User: What is the target, and where does the binder sit on it?

Reply: The target is the 4-vinyl reductase 4VR from Methanotorris formicicus, possibly just one domain of it. The site spans several helices and nearby loops, and the binder is a 64-residue minibinder with two helices. All structures and outcomes here are computed, not measured.

User: These are the starting sequences.

Target: MSYIAIKKIKEKGSEITLYEIGYEFGKFLKPKNIRELKTFFRKNNLGILEIESRKPFILKVRECAMCGGLEINEPICYFDAGLLAGALECILNKTVVVDEIKCMGQGYDACYFKIGVVNNNPTISEY

Binder: GEESEEIAFLLKQLRVLRRLKRKLIPKAIDHYNDDDETEYLRHFVHKFDRIIRKLSKVIRERAQ

Folding the sequences together gives this model.
């Protein structure tokens, strides 16, 4: 099975990605700040969330539960990426896109997530 | 092999998703006075259940 099929969980005409499910979960958590998000990661054994850099904005997850112990050649922590995006949107009140750039499954010491913040000026429109 | 790595990945996803689903159930119960939010939460829990079932099925098919 290709990792594309794992990334997209195929089900009878529904193509829901792990990123999308993570994103909805992060929005549901509605953390007020990164400290609450760190606590959530620790209490639920998802790994140890840390700020690696603020400019560029990079978060890392040590001891990642999603990919630890695997041997793969590309980043695969799609659910974590989505979760961080949804949660950070609540914290920052801006649209967030998250890309995993290094993964423990590839042999790195942690999973590294680059945080892209999009300026989403509120308008009268329904967006 | 590659197949065993895929199964290990799927098992990790399944374990995490099941753990996180437990966080959704108490909130669904607590939203008794907000029918729209309760309905949204029920739909989201169903999406989680669908993903969990799909992962379980793929694991069974791969493990033979």
């Amino acid at each position: 099975m290709s990792y594309i099929a794992i990334k997209k969980i195929k089900e009878k005409g529904s193509e829901i990605t792990l990123y999308e499910i993570g994103y909805e979960f992060g929005k549901f958590l509605k953390p007020k700040n990164i400290r609450e998000l760190k606590t959530f990661f620790r209490k639920n054994n998802l790994g140890i969330l840390e700020i690696e850099s603020r400019k560029p904005f990079i978060l890392k997850v040590r001891e990642c539960a999603m990919c630890g112990g695997l041997e793969i050649n590309e980043p695969i922590c799609y659910f974590d990426a989505g979760l961080l995006a949804g949660a950070l949107e609540c914290i920052l009140n801006k649209t967030v896109v998250v890309d995993e750039i290094k993964c423990m499954g590839q042999g790195y010491d942690a999973c590294y997530f680059k945080i892209g913040v999009v300026n989403n000026n509120p308008t009268i429109s329904e967006y | 092999g590659e197949e065993s790595e895929e199964i290990a990945f799927l098992l990790k996803q399944l374990r995490v998703l099941r753990r996180l689903k437990r966080k959704l159930i108490p909130k669904a119960i607590d939203h008794y006075n907000d029918d729209d939010e309760t309905e949204y939460l029920r739909h989201f829990v169903h999406k989680f259940d669908r993903i969990i079932r799909k992962l379980s099925k793929v694991i069974r098919e791969r493990a033979q």

Each mutant changes the working design, meaning the best binder so far. I need one at least as good. Does Arg50→Ala, in helix 2, clear that bar?

Reply: Yes, it is predicted to roughly match it. Neither the start nor the mutant settles into a reliable position on the target, so there are no contacts to compare. Arg50 stays.

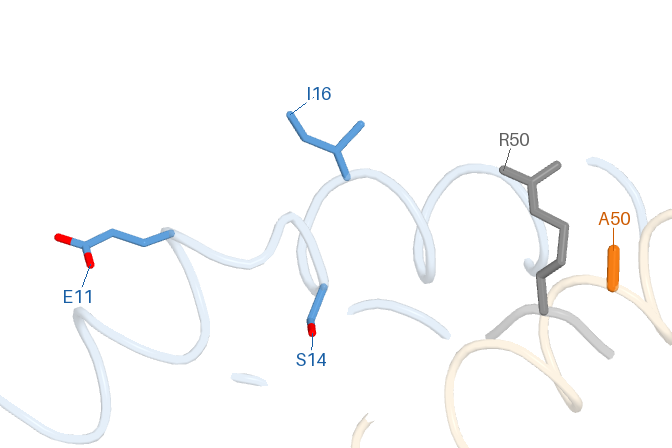
Arg50→Ala near target Glu11, Ser14 and Ile16, with the old side chain gray, the new one orange and target residues blue. These views use one predicted model apiece and draw its polar contacts as dashes; some don't hold up in repeat predictions, and the text doesn't count them.

User: Does Glu5→Gln, in helix 1, hold the target more tightly?

Reply: Seemingly yes, the predicted grip improves. The binder now has a defined placement, with Gln5 resting against target Leu70 and Glu71 and hydrogen bonding to the Glu71 backbone. Glutamine's amide can donate that bond, and losing a negative charge beside a target glutamate may also help. Gln5 enters the working design.

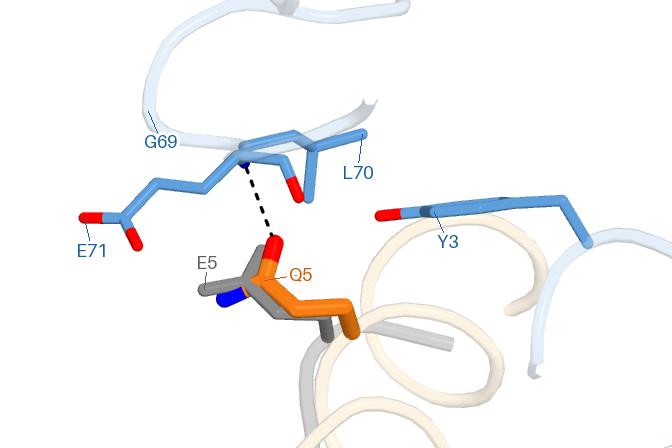
Glu5→Gln beside target Tyr3, Leu70 and Glu71.

User: Would Leu20→Arg, in helix 1, leave binding unaffected?

Reply: No, predicted binding drops sharply. Leu20 nestles among target Phe25, Phe40, Asn44 and Phe79, whereas the arginine mutant has no dependable placement. A charged group is probably too costly to bury in this largely aromatic pocket. Leu20 stays.

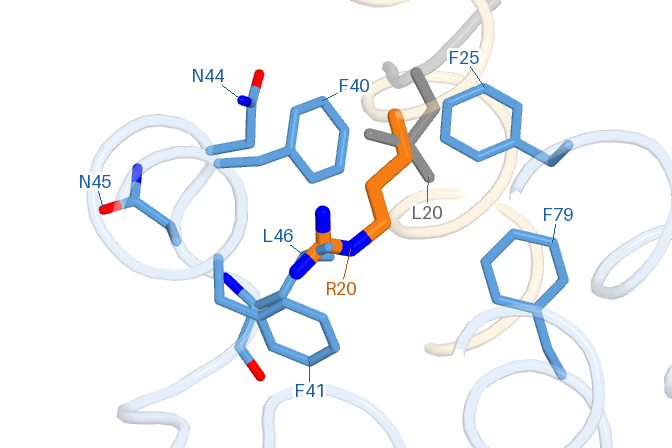
Leu20→Arg, overlaid on the earlier design's pose, among target Phe25, Phe40, Asn44 and Phe79.

User: True or false: Arg62→Phe, near the end of helix 2, changes binding very little.

Reply: False, modelled binding deteriorates. Arg62 only grazes target Ala5, and phenylalanine only grazes target Lys8, so the ring finds little to cover. Elsewhere, binder Lys47 gains contact with target Glu24, while binder Arg50 loses a salt bridge to target Glu15. These shifts offer no clear cause, and Arg62 is retained.

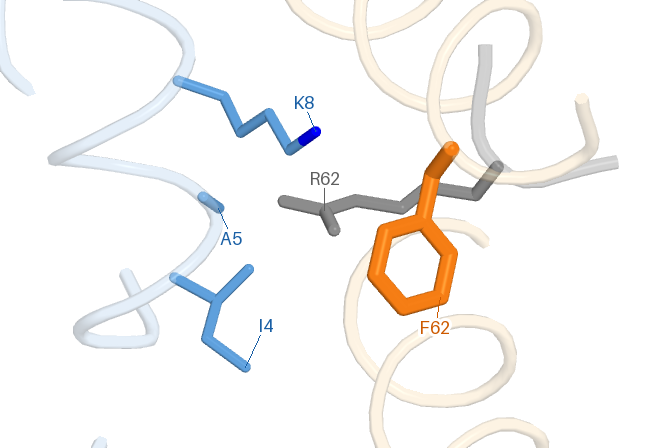
Arg62→Phe near target Ile4, Ala5 and Lys8.

User: Does Tyr32→Ile/Phe44→Asn strengthen the hold?

Reply: No, predicted binding gets much weaker, and the mutant has no reliable placement. Tyr32, in the binder's loop, makes no consistent target contact, while Phe44 in helix 2 lies against target Glu24, Phe25 and Phe28. A small polar residue facing those rings is a plausible cause, but the replacements come together, so neither can be blamed alone. Both are dropped.

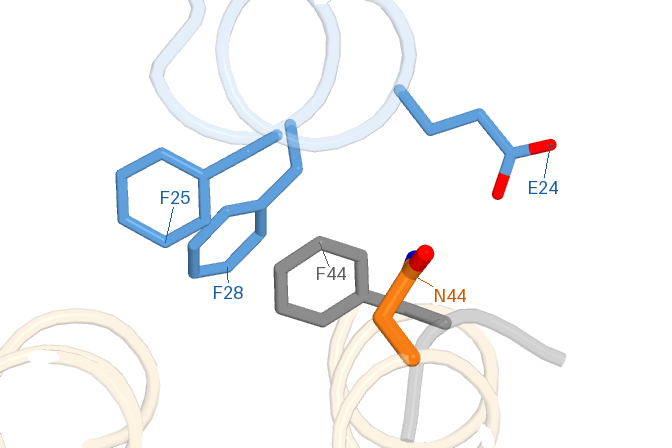
Phe44→Asn, from the double mutant, facing target Glu24, Phe25 and Phe28.

User: Is Phe44→Leu at least as good as the working design?

Reply: Yes, and it is predicted to surpass it. Leucine touches the same target residues, Glu24, Phe25 and Phe28. Binder Ile51 gains contact with target Leu18, though binder Arg50 loses its salt bridge to target Glu15. A smaller side chain that is still hydrophobic may let the helix seat more comfortably. Leu44 is carried forward.

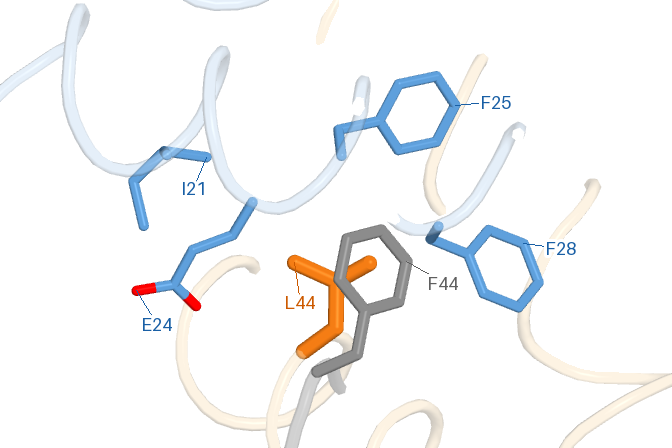
Phe44→Leu against target Ile21, Glu24, Phe25 and Phe28.

User: Does Lys23→Gln, in helix 1, give a tighter grip?

Reply: Seemingly not, the predicted grip stays similar. Lys23 lies against target Asn44 and hydrogen bonds to it, while glutamine only brushes it. Binder Leu10 and Ile51 also lose contact with target Ile6 and Leu18, respectively. These interactions appear dispensable, but with nothing gained, Lys23 stays.

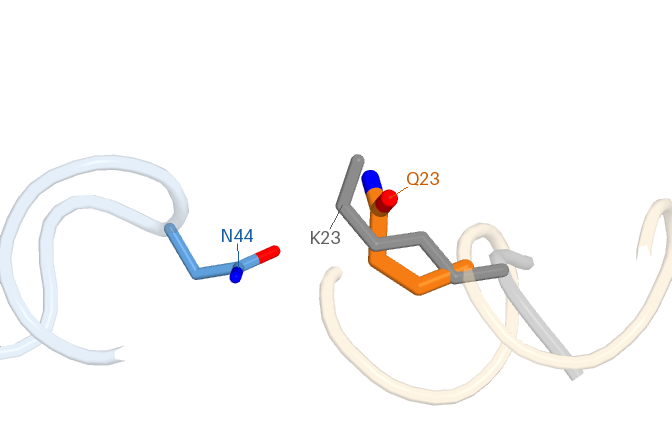
Lys23→Gln beside target Asn44.

User: Is it true that Lys54→Trp, in helix 2, leaves binding unaffected?

Reply: No, binding is expected to drop. Both side chains lean on target Ile9, so the large ring finds no new partner, and binder Glu6 loses contact with target Ile6. Tryptophan may fit awkwardly here, though the contacts don't establish that. Lys54 remains.

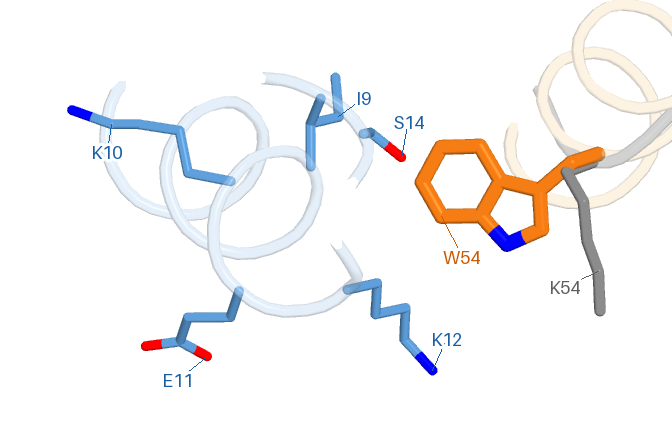
Lys54→Trp near target Ile9, Lys12 and Ser14.

User: True or false: Arg53→Lys, in helix 2, makes very little difference.

Reply: True, as predicted. Neither side chain keeps a lasting contact with the target, and the positive charge is preserved, so little would be expected to change. The working design keeps Arg53.

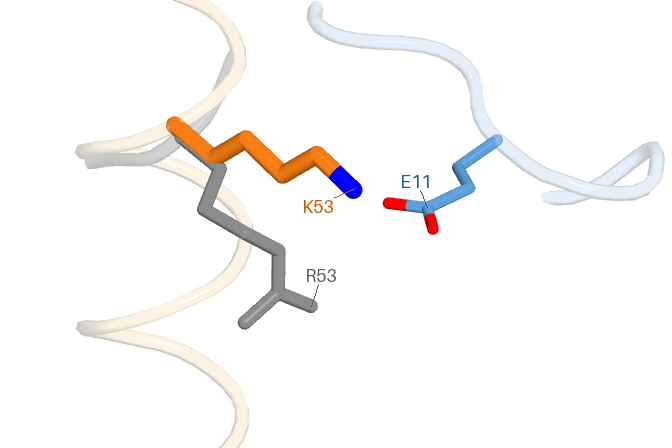
Arg53→Lys with target Glu11 nearby.

User: Does Phe9→Trp, in helix 1, strengthen binding?

Reply: Yes, it strengthens predicted binding. Phe9 sits among target Ile6, Leu18, Leu70 and Ile76. Tryptophan keeps those contacts, reaches target Tyr3 and Tyr78, and hydrogen bonds to the backbone of target Ile76. The larger ring probably fills this hydrophobic pocket better, and its NH offers a donor that phenylalanine lacks. Trp9 joins the working design.

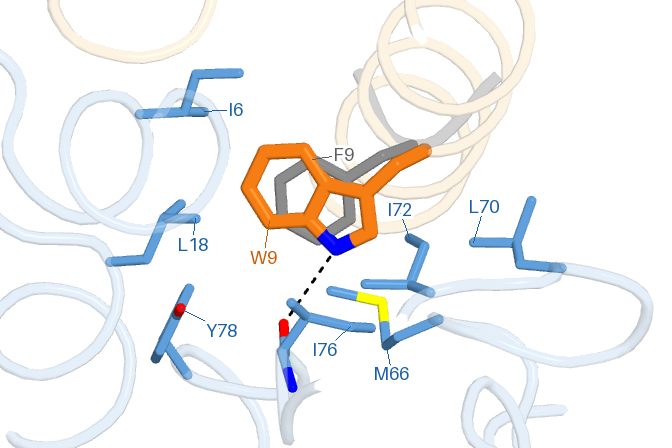
Phe9→Trp among target Ile6, Leu18, Leu70, Ile76 and Tyr78.

User: Does Leu17→Met, in helix 1, measure up to the working design?

Reply: Yes, it is predicted to be about level. Both residues rest on target Phe79, and binder Lys47 picks up a contact with target Ile16. Either medium-sized hydrophobic side chain seems able to cover that ring. Leu17 stays.

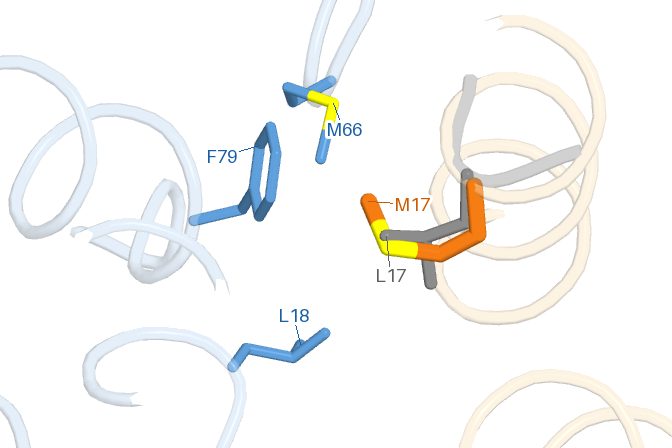
Leu17→Met near target Leu18, Met66 and Phe79.

User: Does Glu6→Met/Val58→Glu hold on more tightly?

Reply: Seemingly yes, modelled binding improves. In helix 1, Glu6 touches target Ser2 and Tyr3, with a hydrogen bond to Ser2 and a backbone one to Tyr3. Methionine gives up those bonds and lies against target Ser2 and Ala5. In helix 2, Val58 has no persistent contact, while the longer glutamate reaches target Ile9. Better coverage of the target's first helix may explain the gain, but the credit can't be divided. Both replacements are kept.

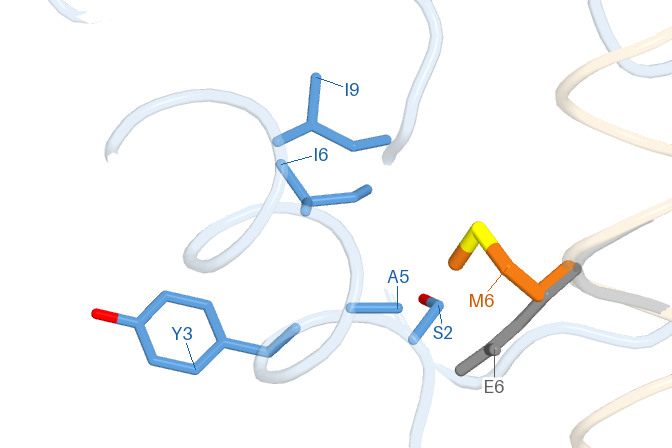
Glu6→Met, from the double mutant, near target Ser2, Tyr3, Ala5 and Ile6.

User: Would Lys54→Tyr leave binding as it is?

Reply: Yes, predicted binding is essentially unaffected. Lys54 now only skims target Ile9 and Ser14, and tyrosine sits more firmly on Ile9. Binder Met6 shifts from target Ser2 to Tyr3, and binder Glu37 gains a salt bridge to target Lys30. This ring is tolerated where tryptophan, in an earlier design, is not, but neither helps. Lys54 stays.

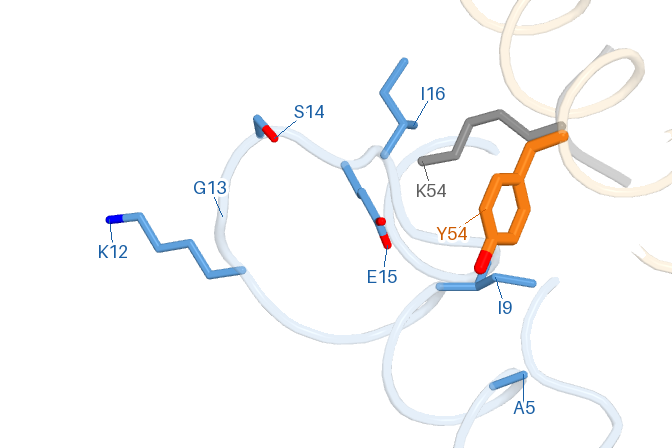
Lys54→Tyr near target Ile9, Ser14 and Ile16.

User: True or false: Lys12→Arg/Lys23→Gln, both in helix 1, changes binding very little.

Reply: True, according to the prediction. Lys12 lies along target Met66, Cys67 and Leu70 and hydrogen bonds to the backbone of target Gly68. Arginine keeps that bond and adds one to the backbone of target Ala65, but its packing moves to Ala65 and Met66. Gln23 again has only a glancing contact with target Asn44. Neither replacement is adopted.

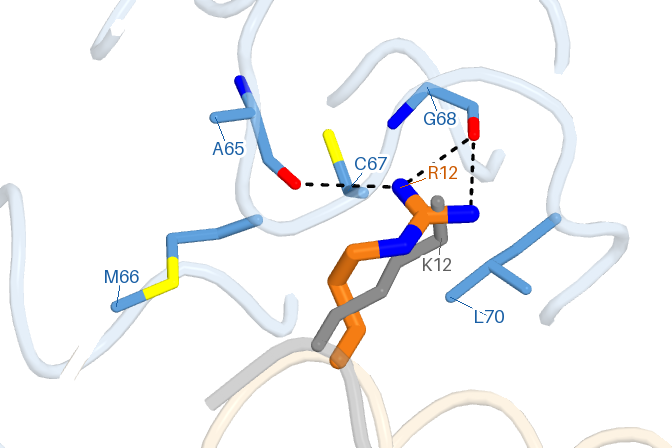
Lys12→Arg, from the double mutant, beside target Ala65, Met66, Cys67, Gly68 and Leu70.

User: Does Lys12→Arg alone strengthen the hold?

Reply: No, predicted binding stays roughly where it is. Arginine makes the same exchange on the target loop, while binder Met6 gains contact with target Tyr3 and binder Arg19 hydrogen bonds to the backbone of target Asn45. The added bonding may simply offset the lost packing on target Cys67 and Leu70. Lys12 is retained.

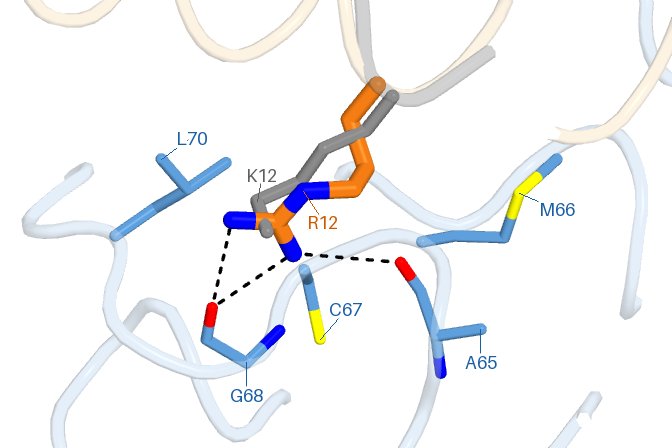
Lys12→Arg alone, along the target loop from Ala65 to Leu70.

User: Does Arg62→Glu at least equal the working design?

Reply: Yes, the two are predicted to be about even. Arginine's faint contact with target Ala5 gives way to a salt bridge with target Lys8. Binder Glu2 gains contact with target Ile4, binder Met6 trades target Ser2 for Lys8 and Ile9, and binder Trp9 loses target Ile6. A salt bridge at the rim, likely competing with water, may be worth little. Arg62 stays.

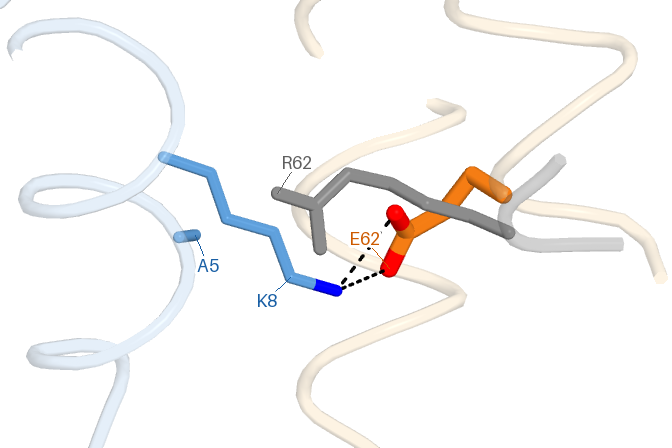
Arg62→Glu near target Ala5 and Lys8.

User: Does Tyr40→Arg, in helix 2, tighten the grip?

Reply: Seemingly not, the modelled grip is similar. Tyr40 rests on target Phe28 and hydrogen bonds to the backbone of target Glu24. Arginine loses both interactions and puts its positive charge near target Lys30. At the other end, binder Gln5 and Met6 gain backbone hydrogen bonds to target Tyr3, which Met6 also packs against. That might compensate, since the local contacts alone would suggest a loss. Tyr40 remains.

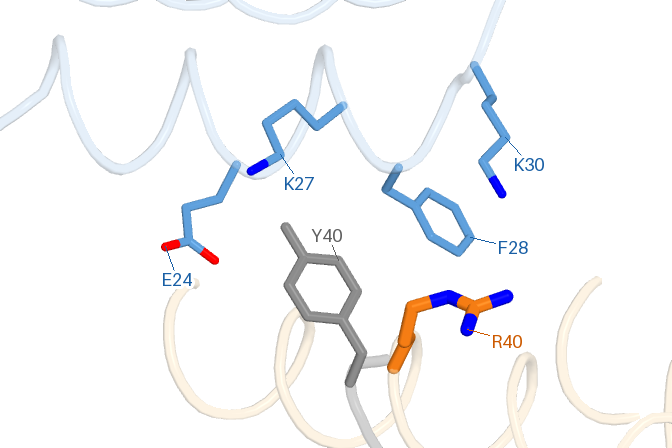
Tyr40→Arg near target Glu24, Phe28 and Lys30.

User: Which design comes out best overall?

Reply: The one carrying Glu5→Gln/Glu6→Met/Phe9→Trp/Phe44→Leu/Val58→Glu. It is predicted to bind far better than the start, with a confidently modelled interface.

Its sequence: GEESQMIAWLLKQLRVLRRLKRKLIPKAIDHYNDDDETEYLRHLVHKFDRIIRKLSKEIRERAQ

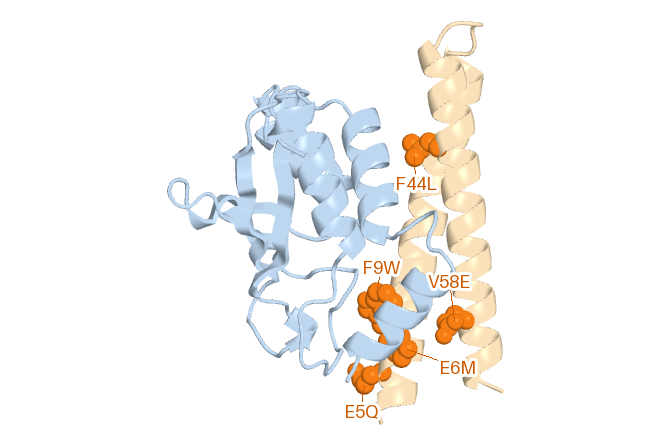
The whole final complex, with the target pale blue, the binder pale orange and side chains that differ from the start as orange spheres.

User: So what does this target want from a binder?

Reply: The predictions favor hydrophobic side chains fitted to two regions. One is the pocket of target Ile6, Leu18, Leu70, Ile76 and Tyr78, where tryptophan at binder position 9 both packs and bonds to the backbone. The other is the aromatic surface of target Phe25, Phe28, Phe40 and Phe79. It suits leucine at binder position 20, leucine over phenylalanine at 44, and leucine or methionine at 17. Binder Leu24, Leu41 and Phe48 also cover it, though no mutant tests them.

Along the target loop from Ala65 to Glu71, the predictions favor hydrogen bond donors facing the backbone: glutamine rather than glutamate at binder position 5, and lysine or arginine at 12. Binder Met6 and Glu58, against the target's first helix, are supported only as a pair.

They argue against arginine at binder position 20 and, less certainly, a small polar residue at 44. Tryptophan at 54 and phenylalanine at 62 also lower predicted binding. An extra salt bridge or hydrogen bond does not by itself bring a predicted gain, so fitting the hydrophobic regions deserves attention first.